Client: This site on bacterial translation initiation factor IF-1 mixes small hydrophobic patches with charged side chains and exposed backbone. How does a helical minibinder cover such a surface while satisfying the polar groups it takes away from water?

The target is: MSKDVIELIGVVKESFPNATFRVRIISDQAKDHELLCTLAGRMRVHRVRILPGDRVKVEMTPYDLEKGRITYRLHADAPLTGLPGAPSVPASPAANPAPTPNPNPTPSPRP

The starting binder is: SNSEPFDLLLEWAEVDIRRVKRHLPDAETLGELEYLENIHQNAVYDAEELAEQVDEMSPKQKRRLREIQRQVEILKRKLAEKRAELEAQ

Predicted starting complex, target first:
């Protein structure tokens, strides 16, 4: 199935009222580009909390490069391998503490 | 003003509706159908969130929401028809 969106990884830089966020992209495809994002409906229903510093998966359409939608919350130190648009950076193995529990219920593994 | 968050939700609901409309005729497997159903469900959630705040929306935004709500209901029926079709195969 073809997709009409570009999937990227970013870091939340700022939160605004009404569950909108400024997100800076860290994926190589659009590194340092900033998006104004809202949460996908699934995340809002599950009351996923997004804070500055969180890494997130976002969608952007090719028709509006200034807006996005957050579809998944990652921990700041979560591994990025296997995710679409992950940046090419080495892991920092000595600095990683045990991950905290993620309250967002994770869907089944992707095919 | 704070109208930008409503515009953002409206735009994403409209994107999701367009994605479902574009790809539903070509869906050939239940897996492809389920992908479209998930996209449709996000639009349903967005419309429900907007409807809870409709009194704060501009008249233009309200018209967009009404059209989104109409399209969400139309697509619900089309998705169900496609599911029945694929399950009969």
């Amino acid at each position: 199935m073809s997709k009409d969106v570009i999937e990227l990884i970013g870091v939340v830089k700022e939160s605004f009222p009404n569950a909108t966020f400024r997100v800076r992209i860290i994926s190589d495809q659009a590194k340092d580009h900033e998006l104004l994002c809202t949460l996908a409906g699934r995340m809002r229903v599950h009351r996923v909390r997004i804070l500055p510093g969180d890494r997130v998966k976002v969608e952007m359409t090719p028709y509006d490069l200034e807006k996005g939608r957050i579809t998944y919350r990652l921990h700041a130190d979560a591994p990025l391998t296997g995710l679409p648009g992950a940046p090419s950076v080495p892991a920092s193995p000595a600095a990683n503490p045990a991950p905290t529990p993620n309250p967002n219920p994770t869907p089944s593994p992707r095919p | 003003s704070n109208s930008e968050p409503f515009d953002l939700l409206l735009e994403w609901a409209e994107v999701d509706i367009r994605r479902v409309k574009r790809h539903l005729p070509d869906a050939e497997t239940l897996g492809e159908l389920e992908y479209l159903e998930n996209i449709h469900q996000n639009a349903v959630y967005d419309a429900e969130e907007l409807a809870e705040q409709v009194d704060e929306m501009s008249p233009k935004q309200k018209r967009r929401l009404r059209e989104i709500q109409r399209q969400v209901e139309i697509l619900k029926r089309k998705l169900a028809e496609k599911r029945a079709e694929l399950e009969a195969q």

Consultant: We can compare variants to see. Every structure and outcome here is computed, so the verdicts describe predicted interfaces and rest on no experiment. Each variant is built on the best design so far, the incumbent, and replaces it only by scoring above it.

Client: What happens with L8T and N42T together?

Consultant: The pair scores below the start. Binder L8, in helix 1, rests against target L36, C37, T38 and K67, while binder N42, in helix 2, hydrogen-bonds to the backbone of target R42. The variant has no reliable predicted placement, and either swap could be responsible.

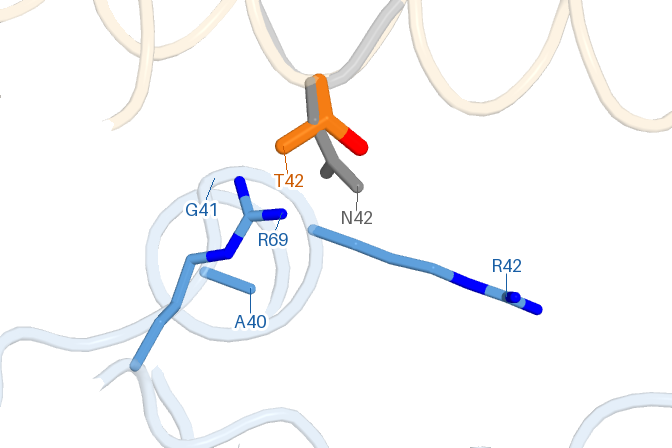
N42T overlaid on the earlier pose, with the old side chain gray, the new one orange, and target A40, G41, R42 and R69 blue. In every panel, a dashed line is a polar contact in that particular model; the description keeps to bonds found in a majority of the models.

Client: And R19I?

Consultant: It scores below the incumbent. Binder R19, in helix 1, lies against target D4 and V5, close to the like charge of target R69. Isoleucine would remove that repulsion, yet the docking becomes uncertain, suggesting that arginine's reach or charge is worth the cost.

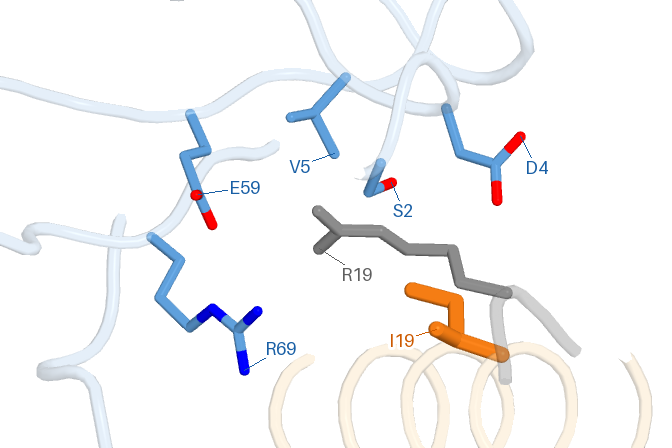
R19I beside target S2, D4, V5, E59 and R69.

Client: How about D16P with E32D?

Consultant: That also comes in below. Binder D16, in helix 1, forms a salt bridge with target R69, and binder E32, in helix 2, touches target M1. No dependable complex emerges after the swaps. Proline removes the charge and may distort the helix, but its effect is not isolated.

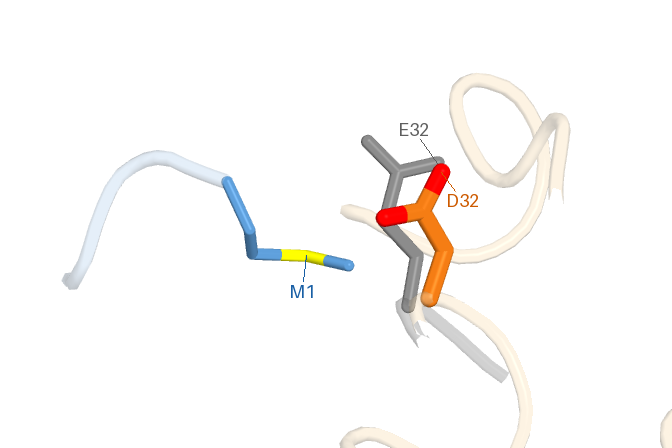
E32D overlaid on the earlier pose, with target M1.

Client: What does D16Q do alone?

Consultant: It scores below the incumbent, with no trustworthy pose. Glutamine suits a helix and can hydrogen-bond, but it cannot form a salt bridge with target R69, so the negative charge probably matters here.

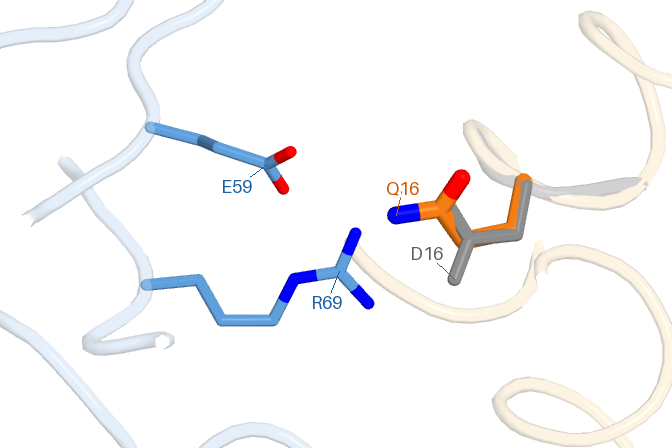
D16Q overlaid on the earlier pose, with target E59 and R69.

Client: Take R19V plus Y35D.

Consultant: This variant ranks below too. It replaces the arginine against target D4 and V5 and the helix 2 tyrosine against target K3, and its placement is uncertain. That agrees with R19I, though the tyrosine swap may contribute.

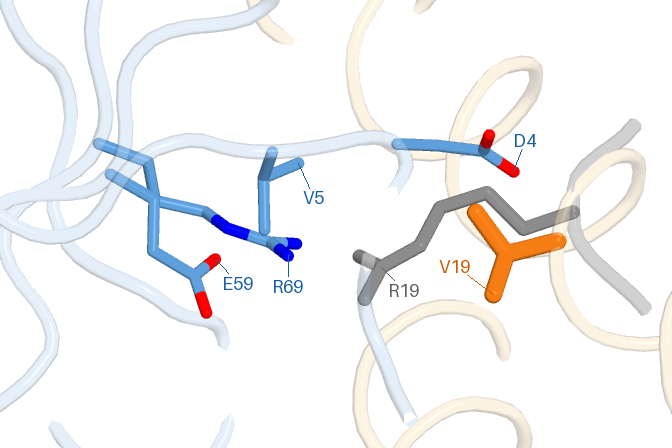
R19V near target D4, V5, E59 and R69.

Client: What about W12Y?

Consultant: Tyrosine scores below tryptophan. Binder W12, in helix 1, nestles among target V5, E59, M60, T61, G68 and R69, and hydrogen-bonds to the G68 backbone. The variant cannot be placed reliably. Presumably the smaller ring covers this patch of strands and loops less well.

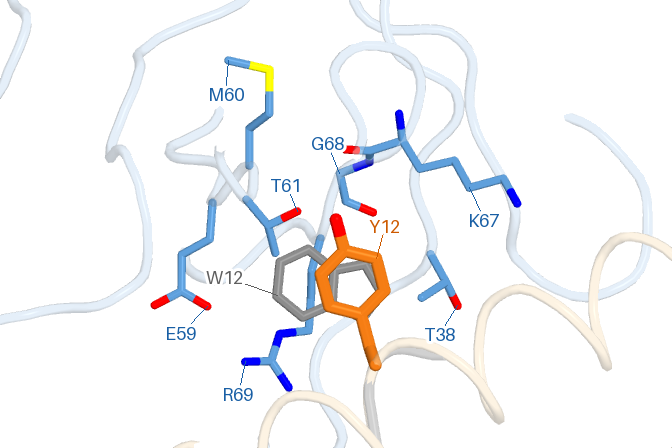
W12Y overlaid on the earlier pose, with target residues including E59, M60, T61 and G68.

Client: And E11S with E49S?

Consultant: They score about level with the start, which stays the incumbent. Binder E11, in helix 1, forms a salt bridge with target K67 but sits near negative D64, and serine gives up both attraction and repulsion. Position 49, in helix 2, only grazes target R44 with either side chain. Binder D46 gains a salt bridge to target R69, with no net benefit apparent.

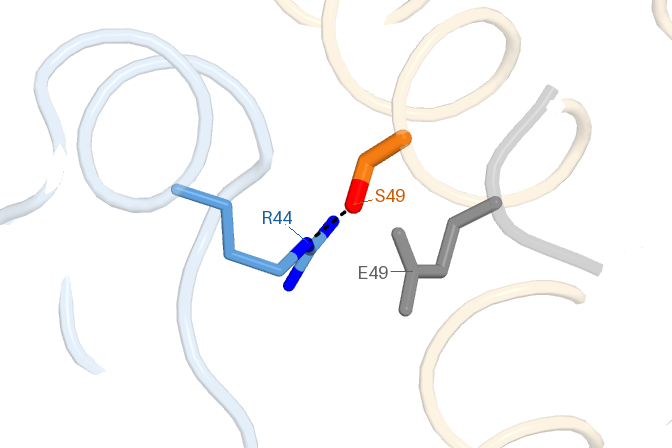
E49S beside target R44.

Client: Suppose E11S comes with P5A instead.

Consultant: That scores above the incumbent, and both swaps carry forward. Binder P5, in helix 1, only brushes target N18, and neither A5 nor S11 holds a steady contact, so new contacts don't explain the gain. Alanine may favor the helix, but neither swap is tested alone.

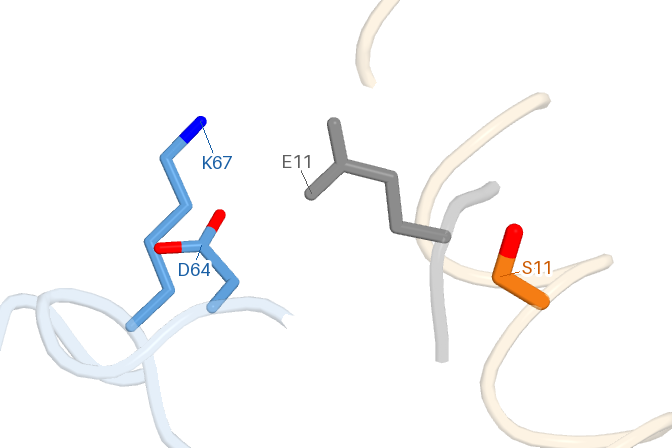
E11S beside target D64 and K67.

Client: How does W12Y fare on this background?

Consultant: It lands far below the incumbent. Tryptophan covers the same target patch around M60, T61 and G68, whereas tyrosine again yields no credible docking. This incumbent lacks the hydrogen bond to G68, which suggests that the large ring matters in itself.

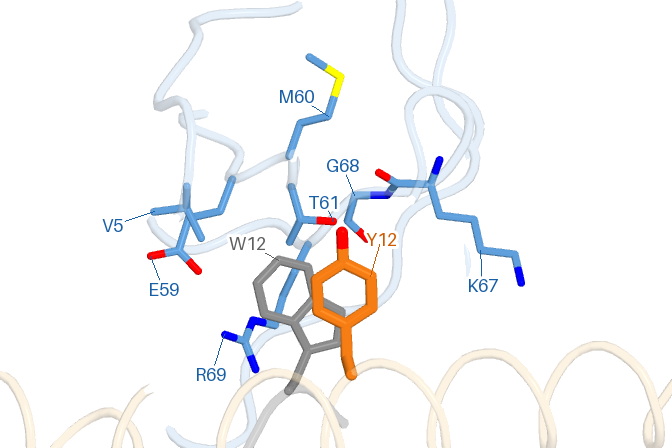
W12Y among target V5, E59, M60, T61, K67, G68 and R69.

Client: What comes of H23K?

Consultant: It scores far above the incumbent and takes its place. Binder H23, in helix 1, hydrogen-bonds to target D4, while lysine has no steady partner in this model. The pose shifts: binder R19 gains a salt bridge to target E7, binder N42 settles against target R42, and binder N38 loses its hydrogen bond to that arginine. The gain may come from this repositioning, since no direct lysine contact accounts for it.

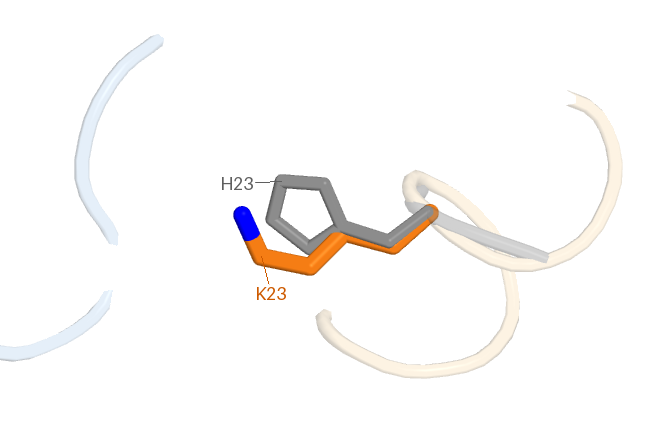
H23K with the old binder overlaid on the new pose and no target residue near enough to draw.

Client: And N42E?

Consultant: This scores far above the incumbent as well, and is kept. The asparagine touches target R42 and hydrogen-bonds to the backbone of target G41 and R42. Glutamate keeps those bonds, fits against target A40 and G41, and adds a salt bridge to target R42. A carboxylate plausibly suits this spot, where a target helix begins and offers backbone NH groups beside a positive side chain.

The pose shifts again. Binder S1 and A5 meet target N18, and binder L8 gains contact with target L36. Binder R19 and Y35 lose their links to target E7, while binder D16 escapes the like charge of target E59.

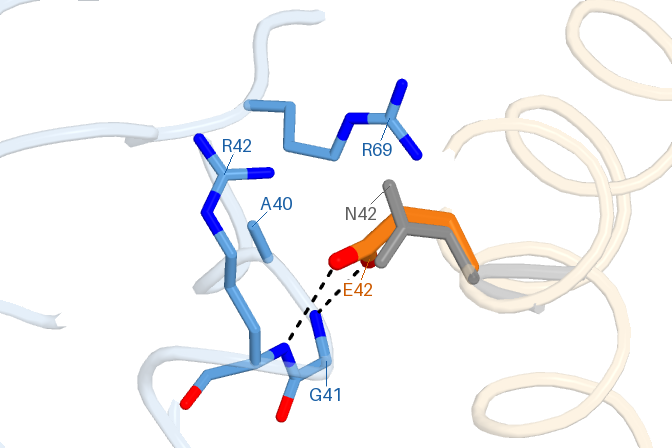
N42E with the old binder overlaid on the new pose, beside target A40, G41, R42 and R69.

Client: What does S11R change?

Consultant: The score is about even, so serine stays. Binder S11 only skims target K67, and arginine only skims target D64. Opposite charges are at hand, but no steady salt bridge forms.

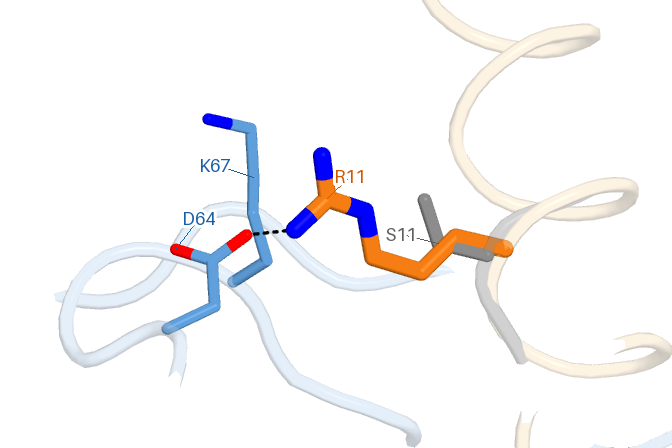
S11R near target D64 and K67.

Client: How about Y35E?

Consultant: It roughly ties with the incumbent and is not kept. Binder Y35 now lies against T100, N102 and P103 in the target's proline-rich tail, and glutamate holds no lasting contact. That tail is probably flexible, which could make contact with it worth little.

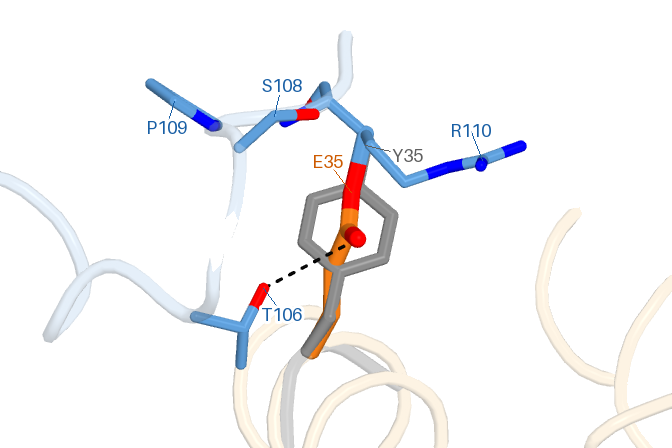
Y35E with the old binder overlaid on the new pose, near target T106, S108, P109 and R110.

Client: Consider V15N together with E49W.

Consultant: The pair scores below the incumbent. Binder V15, in helix 1, sits against target T61, while asparagine loses that contact and merely brushes target D4 and V5. Position 49 still hardly reaches target R44, and binder D46 gains a salt bridge to target R69. Losing nonpolar packing beside binder W12 is a plausible cause, but the swaps cannot be separated.

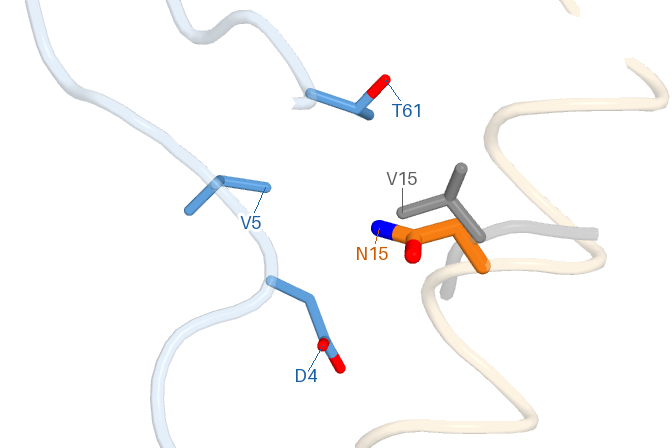
V15N near target D4, V5 and T61.

Client: What about Y45W?

Consultant: It scores on a par with the incumbent, so tyrosine remains. From helix 2, either ring lies on G41, R42 and V45 of the target helix. The larger ring finds no additional partner.

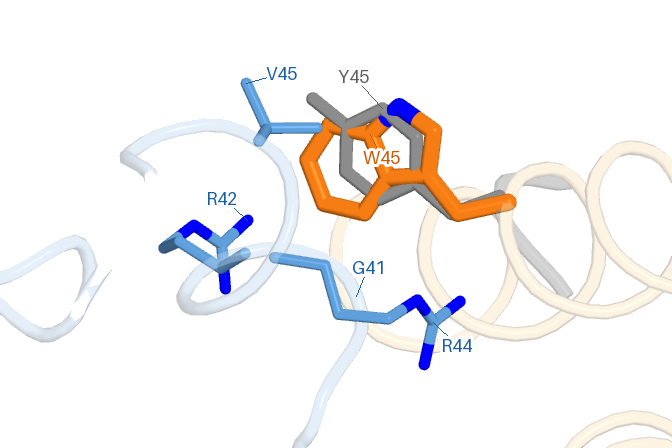
Y45W beside target G41, R42, R44 and V45.

Client: And N38T?

Consultant: The score is much the same, and the incumbent stands. Binder N38, in helix 2, touches target T100, and threonine has no stable contact. Once more, a contact with the tail looks dispensable.

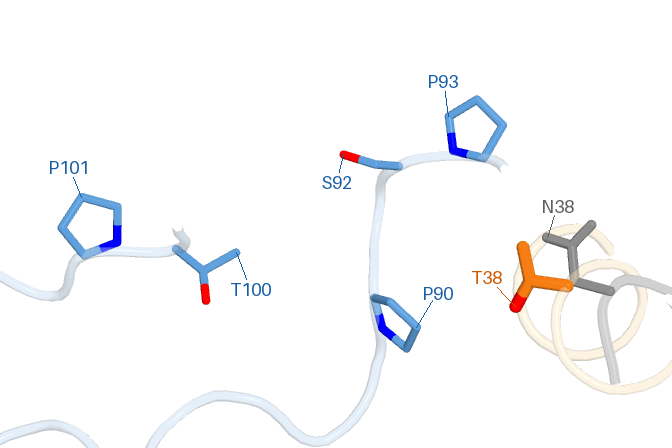
N38T near target P90, S92, P93, T100 and P101.

Client: How does L8I compare?

Consultant: It comes out about level, and leucine stays. Binder L8 contacts target T20, L36, C37, T38 and K67. Isoleucine retains L36, T38 and K67, apparently enough nonpolar cover for these strands.

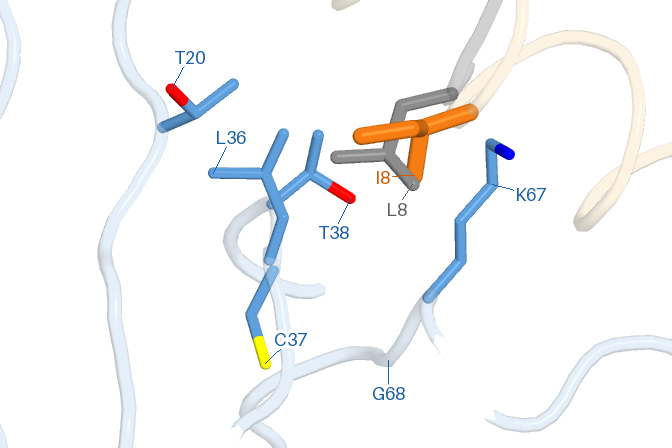
L8I among target T20, L36, C37, T38, K67 and G68.

Client: What of G31E with N38D?

Consultant: They score neither clearly above nor below the incumbent and are not carried forward. Binder position 31, in helix 2, goes from grazing target P103 to grazing P105. Binder D38 trades contact with target T100 for a salt bridge to target R42. That may add little because the incumbent's E42 already pairs with this arginine.

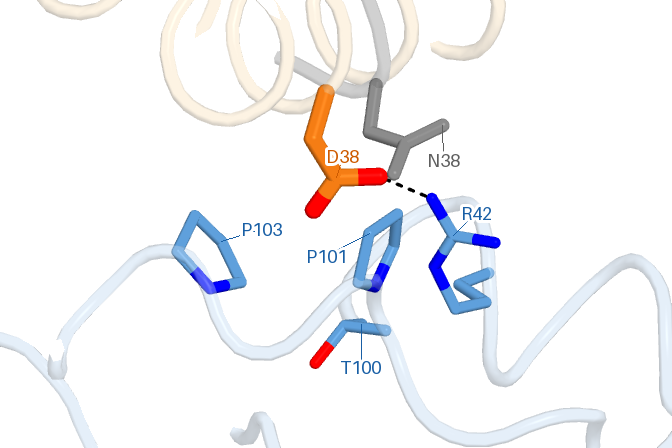
N38D near target R42, T100, P101 and P103.

Client: And E42Q?

Consultant: It scores far below the incumbent. Glutamine keeps the hydrogen bonds to the backbone of target G41 and R42, but loses the salt bridge and the fit against target A40 and G41. The two side chains are nearly the same size, so charge is the likely difference, consistent with glutamate also outscoring asparagine.

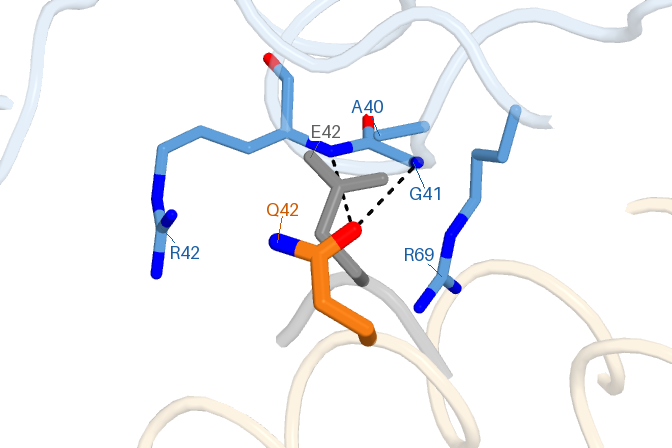
E42Q beside target A40, G41, R42 and R69.

Client: Which design is best overall?

Consultant: The one carrying P5A, E11S, H23K and N42E. It scores far above the start, and its interface is predicted with confidence.

Its sequence is: SNSEAFDLLLSWAEVDIRRVKRKLPDAETLGELEYLENIHQEAVYDAEELAEQVDEMSPKQKRRLREIQRQVEILKRKLAEKRAELEAQ

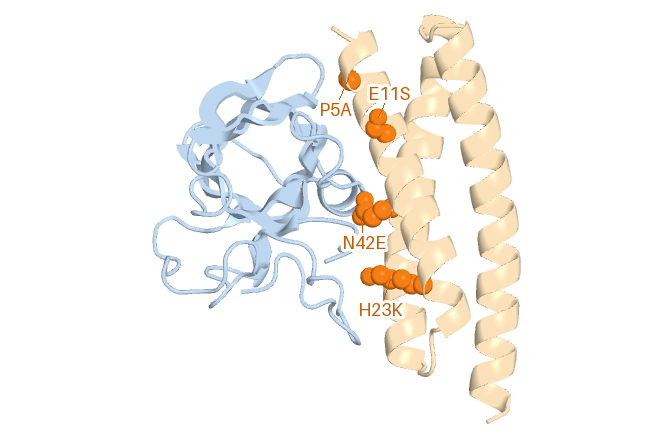
The whole final complex, with the target pale blue, the binder pale orange and side chains that differ from the start as orange spheres.

Client: So what does this target want from a binder?

Consultant: The predictions favor a nonpolar center flanked by matched charges. On binder helix 1, that means tryptophan at 12 against the target patch around M60 and G68, leucine or isoleucine at 8 against target L36 and T38, and probably valine at 15. On helix 2, they favor glutamate at 42, engaging both backbone and side chain of target R42, and accept tyrosine or tryptophan at 45.

Around these, binder D16 pairs with target R69, and binder D46 with target R44. In the final model, binder R19 lies against target D4 and V5, while binder R22 and K23 form salt bridges with D4. The roles of R22 and D46 rest on modelled contacts alone.

The predictions argue against shrinking W12 to tyrosine, neutralizing position 16 or 42, or putting a short branched hydrophobic residue at 19. They show little to gain from changing the residues that face the target's tail, or from giving target R42 another acidic partner.